# Minibinder side chains at a strand-and-loop site on a DUF736 protein

This site on a DUF736 domain-containing protein from Alphaproteobacteria poses a mixed chemical problem. Its strands expose aromatic and aliphatic side chains among polar ones, while the neighboring loops carry acids. A binder has to cover the greasy patches and also accommodate charged groups that are costly to take out of water.

Target sequence: MTQIGTFTRNDDGFFGNLSTLTIEAKIAILPAEKSKTENAPDHLIYCEGTAVGAAWDRAGDKAGDYLSVSIDDPSFTQPIRAKLFRSDAENSVWSMHWNRSSKRDGRG

Starting minibinder: SLYELEELFEKYYKEGRSDRELIRLMNRLVEERGIETWKEAKEYIKELAKKFGLSERRLMELGSTAMVDLINRNQ

The predicted pose of the binder on its target:
Amino acid sequence: MTQIGTFTRNDDGFFGNLSTLTIEAKIAILPAEKSKTENAPDHLIYCEGTAVGAAWDRAGDKAGDYLSVSIDDPSFTQPIRAKLFRSDAENSVWSMHWNRSSKRDGRG
Amino acid sequence: SLYELEELFEKYYKEGRSDRELIRLMNRLVEERGIETWKEAKEYIKELAKKFGLSERRLMELGSTAMVDLINRNQ
């Protein structure tokens, strides 16, 4: 996996930067409204005040809890799908990691 | 001045100006107020929301760029 961002977690959410070869974006990940829908996102993602994506709480088997992240923009050929992991013992520094989807390998 | 900038922010917000313009004003407000930490920014957002009867959640969204900058500066 490739690290594409670093975030600080506080009581209000996760705040940090998405940094790739072509993207430098300031990102806020804020709590979503509670929903009765089974697959509703747990967090909404904003860049410059505009909603650009969503995230879901996940329980990891070996790595512990993480967020599954989806970020999209009209300039993207497909959404960025990534995972946000805790990277420090104090649970305040989190790193966002991306890898190429396996569905991209095969078939349309 | 800060007073004039806050009144301009309220005016633009209620007129439905673009997110880009509102974020630019929010960044200037944070700078002019002399805010140096995320905690101070959060308290200022609460103050503005109360002063102008605005959504605290929406101001947090608009101020999120400034908050990222403050957090990065204090890393």
């Amino acid at each position: 996996m490739t690290q594409i961002g670093t975030f600080t977690r506080n009581d209000d959410g996760f705040f940090g930067n998405l940094s790739t070869l072509t993207i430098e974006a300031k990102i806020a990940i804020l709590p979503a409204e509670k929903s009765k829908t089974e697959n509703a996102p747990d967090h909404l993602i904003y860049c410059e005040g505009t909603a650009v994506g969503a995230a879901w709480d996940r329980a990891g088997d070996k790595a512990g809890d993480y967020l599954s992240v989806s970020i999209d923009d009209p300039s993207f050929t497909q959404p960025i799908r990534a995972k946000l992991f805790r990277s420090d013992a104090e649970n305040s520094v989190w790193s966002m990691h991306w890898n190429r989807s396996s569905k991209r390998d095969g078939r349309g | 001045s800060l007073y004039e900038l806050e009144e301009l922010f309220e005016k633009y917000y209620k007129e439905g100006r673009s997110d880009r313009e509102l974020i630019r004003l929010m960044n200037r407000l944070v700078e002019e107020r002399g805010i140096e930490t995320w905690k101070e920014a959060k308290e200022y957002i609460k103050e503005l929301a109360k002063k102008f009867g605005l959504s605290e959640r929406r101001l947090m969204e608009l101020g999120s760029t400034a908050m990222v900058d403050l957090i990065n500066r204090n890393q």

All structures and binding effects here are model predictions, and experiments might show something different. Target residues are always labeled as such, and all others belong to the binder.

## Helix 4 and the edge of helix 2

R57->K is predicted to diminish binding relative to the starting design. On helix 4, arginine lies against target L30 and hydrogen bonds to the backbone of target P31. Lysine gives up both and meets target E33 instead. The charge is unchanged, so arginine's reach and flat guanidinium group probably matter.

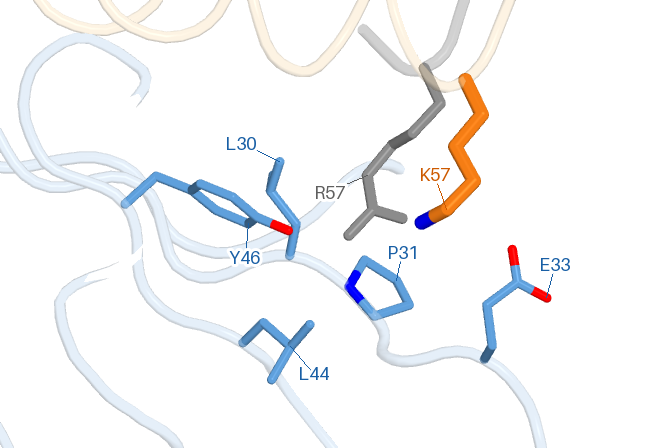
R57->K is shown with the old side chain in gray, the new one in orange, and target residues including L30, P31 and E33 in blue. Each close-up shows one of several predicted models, with close polar atoms joined by dashes; a bond that most other predictions lack is treated as absent in the text.

The swap N72->H, near the end of helix 4, diminishes predicted binding. Asparagine hydrogen bonds to target N17, which histidine only grazes. The ring is also polar, but apparently cannot put a donor or acceptor where the smaller amide does.

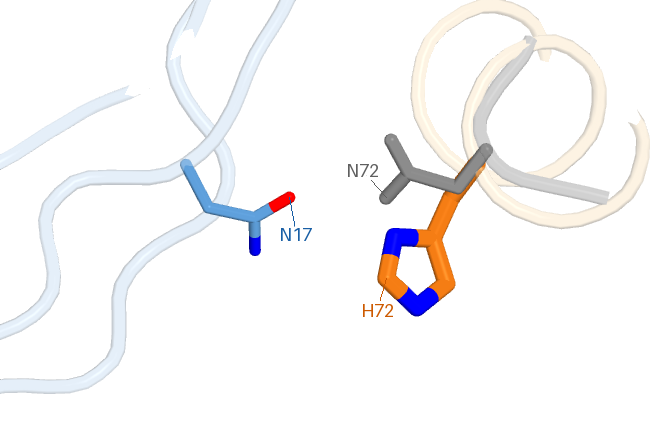
N72->H is shown beside target N17.

With E61->P, binding is predicted to diminish. Glutamate rests on target Y46 and hydrogen bonds to it. Proline touches target Y46 and G49 but makes no such bond, and R57 loses its bond to the backbone of target P31. A proline within helix 4 may also strain the helix.

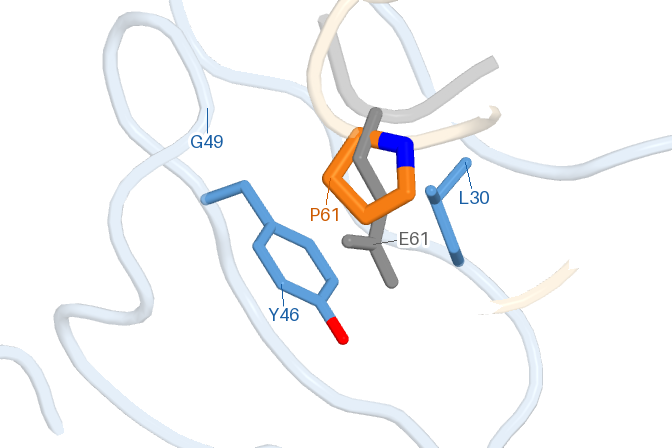
E61->P appears with target L30, Y46 and G49.

On helix 2, D19->F is expected to diminish binding. Aspartate sits at the fringe of target E48, G49 and T50. Phenylalanine settles against target G49, and T65 gains contact with target E48. These added contacts do not explain the decline.

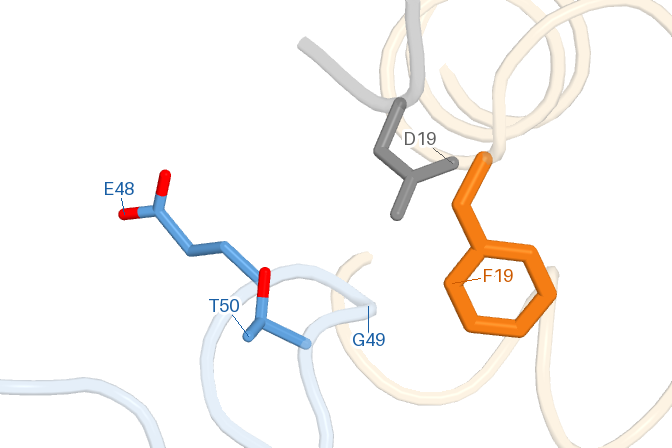
D19->F is drawn near target E48, G49 and T50.

Modelled binding diminishes with I71->T. Both side chains contact target T8 and F15 from the far end of helix 4. Threonine is smaller and more polar, so it probably makes a poorer cover for the aromatic ring.

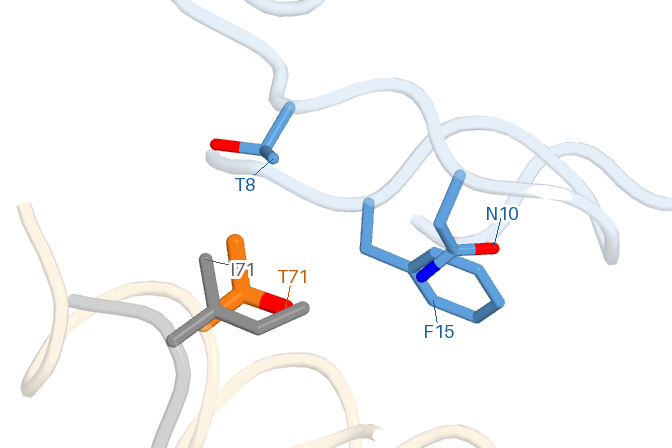
I71->T is shown with target T8, N10 and F15.

## Helices 3 and 4 against the strands

W38->A is predicted to boost binding. On helix 3, tryptophan leans on target N10, which alanine hardly reaches. The bulky ring may fit awkwardly against this polar edge, so that removing it lets the rest of the interface seat better. This mutant becomes the best design so far, and A38 is carried forward.

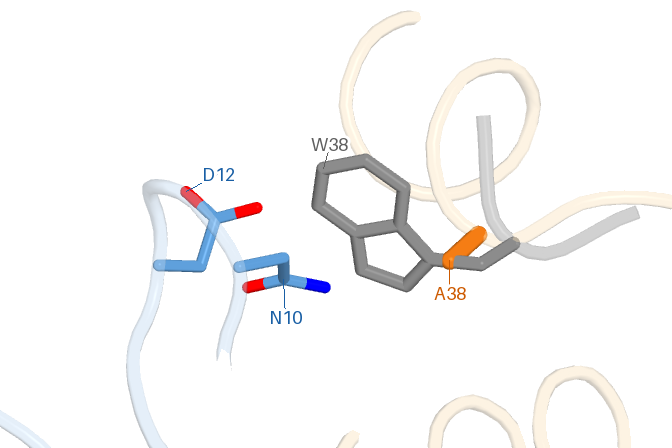
W38->A appears beside target N10 and D12.

In that background, I71->A greatly diminishes predicted binding. Isoleucine covers target T8 and F15, whereas alanine loses the ring and only skims the threonine. Farther along the helix, R57 and M60 both lose contact with target L30, suggesting that bulk at position 71 helps position helix 4 as a whole.

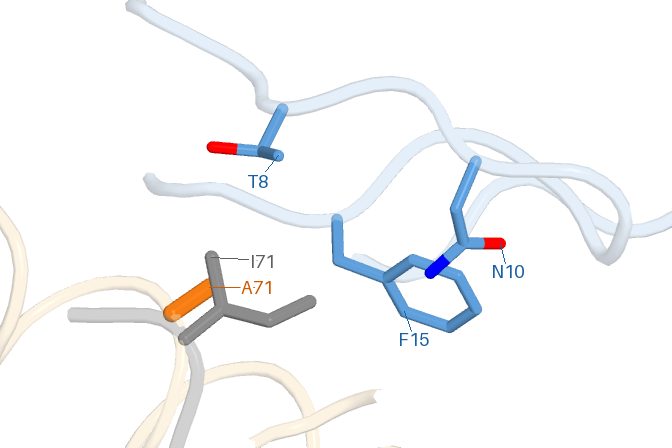
I71->A is drawn with target T8, N10 and F15.

R57->K, now made alongside A38, is again predicted to diminish binding. Here arginine hydrogen bonds to target Y46 as well as meeting target L30 and the backbone of target P31. Lysine trades all of this for contact with target E33, reinforcing the inference that positive charge alone is insufficient.

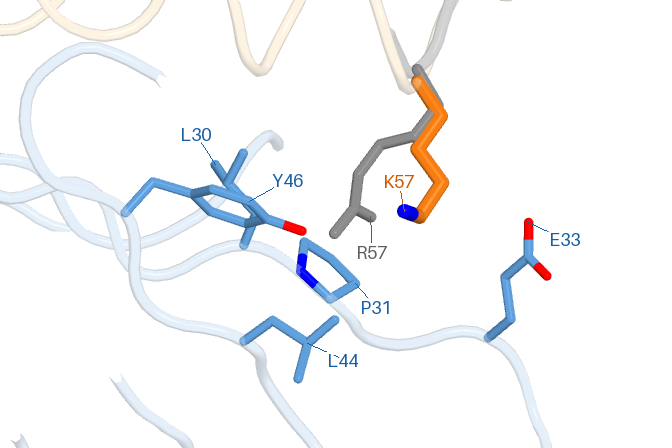
R57->K is shown among target L30, P31, E33 and Y46.

## Around the target's E48–G49 loop

Binding is predicted to get a boost from D19->P. Neither residue engages the target much: aspartate brushes target G49, and proline brushes target E48 and T50. Next door, however, R20 gains a salt bridge to target E48. Proline may shape the start of helix 2 so as to aim that arginine. Removing the acid seems insufficient by itself, since phenylalanine removes it too. The best design so far now carries W38->A + D19->P.

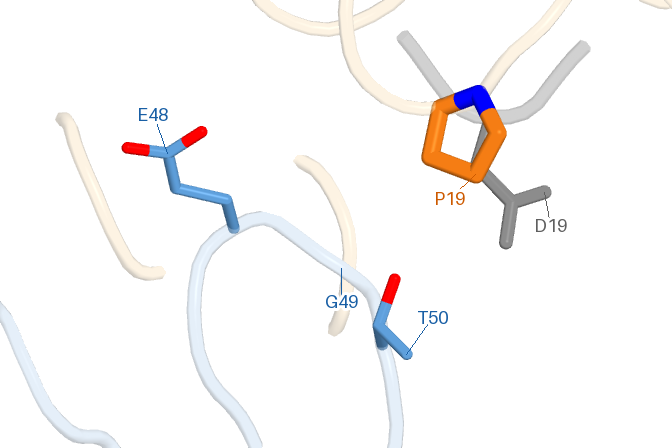
D19->P appears with target E48, G49 and T50.

At the same position, P19->L diminishes computed binding. Leucine stays peripheral, with glancing contact to target G49 and T50, and the salt bridge from R20 to target E48 disappears. This fits the idea that proline contributes through its constrained backbone, which another nonpolar residue cannot mimic.

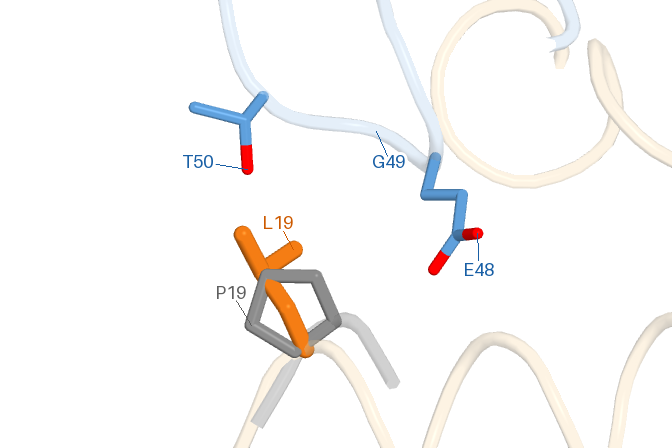
P19->L is drawn beside target E48, G49 and T50.

The E61->R mutant is predicted to diminish binding sharply. Arginine still lies against target Y46, but its hydrogen bond goes to the backbone of target G49 instead. R57 leaves target L30 and Y46 for a salt bridge with target E33, and R20 loses its bridge to target E48. Reversing the charge one turn from R57 and R58 plausibly disrupts this network through repulsion.

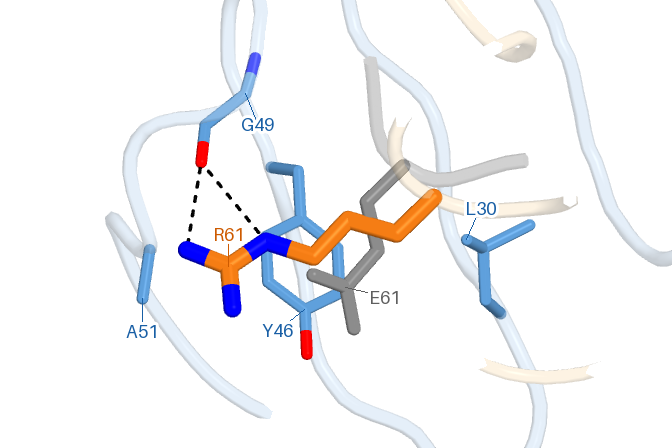
E61->R is shown with target L30, Y46, G49 and A51.

I23->Y leaves predicted binding about the same. Either side chain reaches target E48 from helix 2. With tyrosine, P19, S64 and T65 gain contact with target G49, L30 and K26, respectively. Meanwhile R57 releases target L30 and Y46, and R58 loses its bond to the backbone of target G49. The gains and losses may cancel, and the best design so far keeps I23.

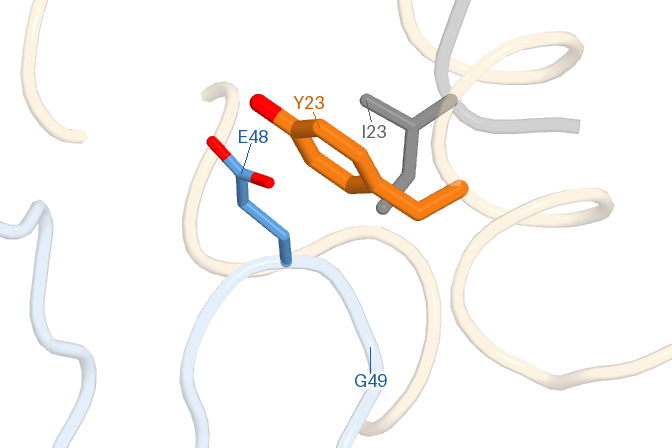
I23->Y appears next to target E48 and G49.

## The target's first strand and flanking loops

I71->Y is expected to diminish binding. Tyrosine keeps isoleucine's contacts with target T8 and F15 and adds a hydrogen bond to target N10, so the contacts alone do not account for the result. Together with the threonine and alanine mutants, it suggests that this spot suits a medium-sized, wholly nonpolar side chain.

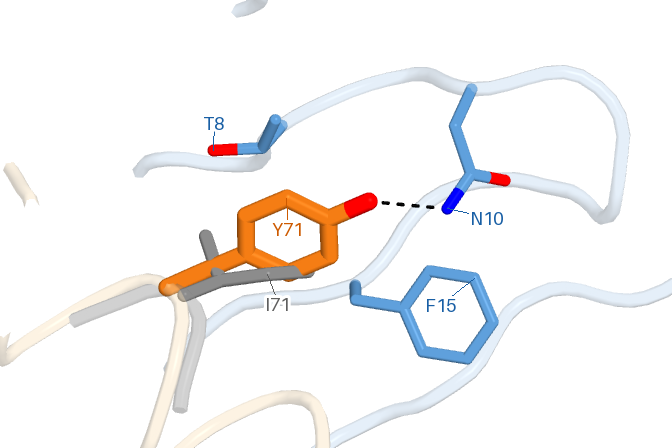
I71->Y is drawn among target T8, N10 and F15.

On helix 3, K42->I strongly diminishes modelled binding. Lysine forms a salt bridge with target D12, while isoleucine touches that acid without balancing its charge. K46 picks up a bridge to target D12, and M60 loses contact with target L30. The replacement ion pair apparently cannot make up for what is lost.

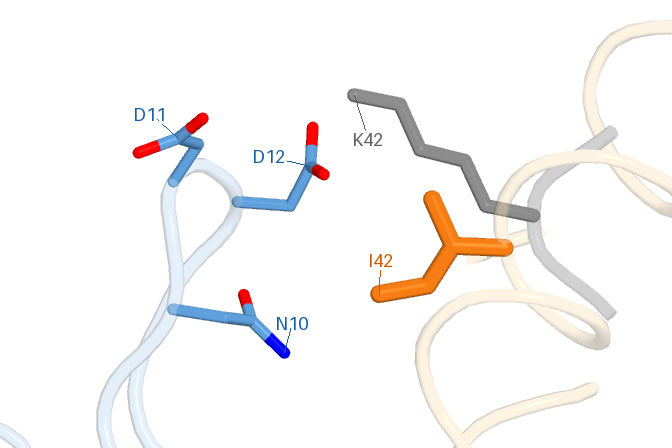
K42->I is shown beside target N10, D11 and D12.

Predicted binding diminishes steeply with R58->M. From helix 4, arginine hydrogen bonds to the backbone of target G49. Methionine is long and flexible but has no side-chain donor, and it finds no lasting partner on the target. The bridge from R20 to target E48 also goes, so R58 may help hold the binder against this whole loop.

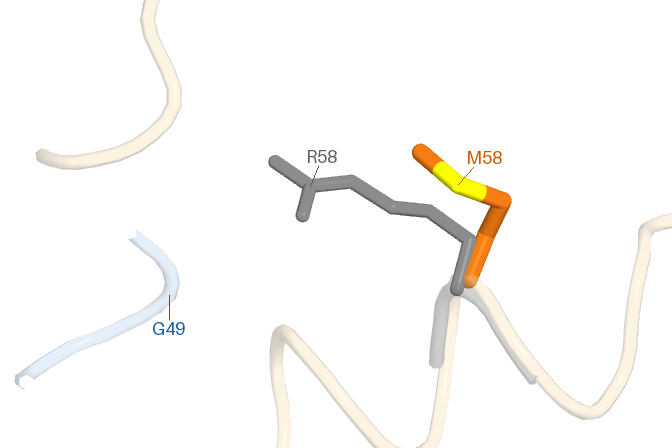
R58->M appears with target G49.

K42->L is predicted to diminish binding by a wide margin. Like isoleucine, leucine remains against target D12 without a salt bridge, this time with no contact changes elsewhere. Differently branched nonpolar residues both fare badly, which points to the lost charge as the likely cause.

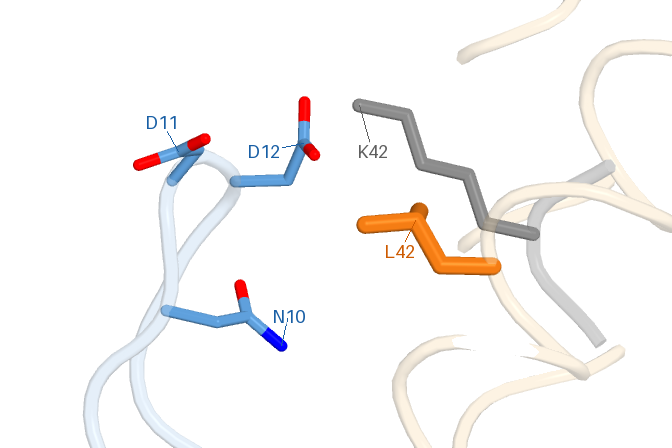
K42->L is drawn with target N10, D11 and D12.

The helix 4 swap L62->Y greatly diminishes computed binding. Leucine only just reaches target G49, and tyrosine makes no persistent target contact. I23 gains contact with target G49, but R58 loses its bond to that residue's backbone. The same bond is lost in I23->Y with little net effect, so it is probably only part of the explanation. The larger ring may also disturb the binder's own packing.

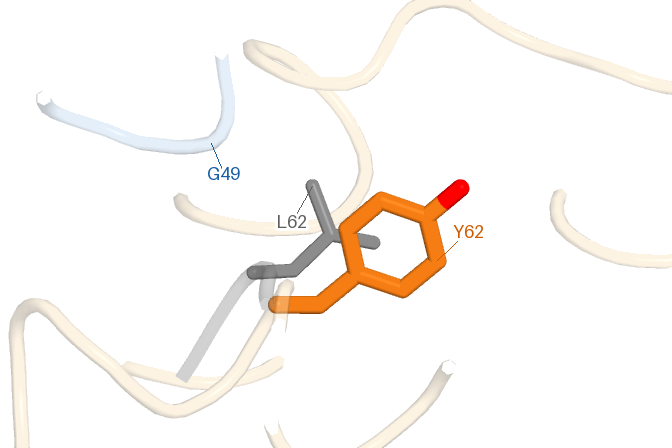
L62->Y is shown near target G49.

With R58->E, binding is predicted to diminish severely. The hydrogen bond to the backbone of target G49 is lost, and glutamate forms no stable contact in its place. Like methionine, it cannot donate to a backbone carbonyl, and its charge may also be unwelcome near target E48.

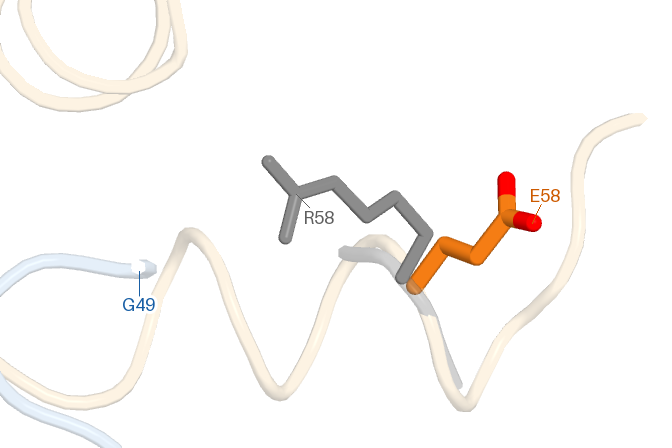
R58->E appears beside target G49.

## The whole interface

The best design overall is W38->A + D19->P, which is predicted to boost binding greatly over the starting design.

Final sequence: SLYELEELFEKYYKEGRSPRELIRLMNRLVEERGIETAKEAKEYIKELAKKFGLSERRLMELGSTAMVDLINRNQ

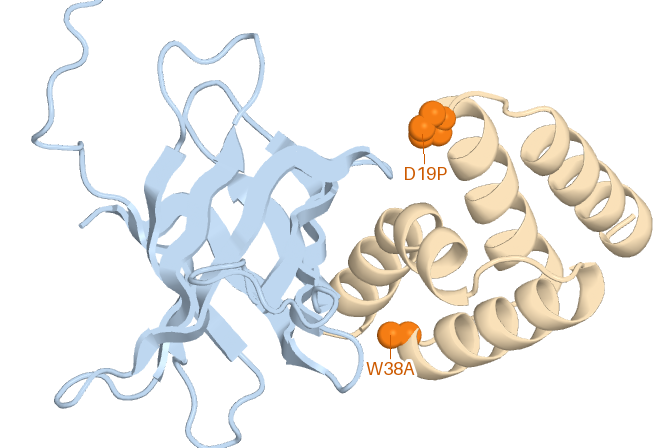
The final complex is shown with the target in pale blue, the binder in pale orange, and the side chains that differ from the start as orange spheres.

## What this target wants from a binder

The predictions favor a helix laid across the strands, with nonpolar side chains over the exposed hydrophobic residues. M67, V68 and I71 gather around target F15, and M60 meets target L30. Of these, only position 71 is varied, and isoleucine is preferred to alanine, threonine or tyrosine.

Around that patch, the predictions favor closely matched polar groups: R57 for target Y46 and the backbone of target P31, R58 for the backbone of target G49, E61 for target Y46, and N72 for target N17. The loop acids call for positive partners, with K42 at target D12 and R20 at target E48. D69 pairs with target K26 and Q75 bonds to target T8, though no swap tests either.

At the rim, the favored choices are a small residue at 38 and proline at 19, while position 23 accepts isoleucine or tyrosine. The changes to avoid most, judging by predicted binding, are a nonpolar residue at 42, loss of the donor at 58, charge reversal at 61, a bulky ring at 62, and truncation to alanine at 71.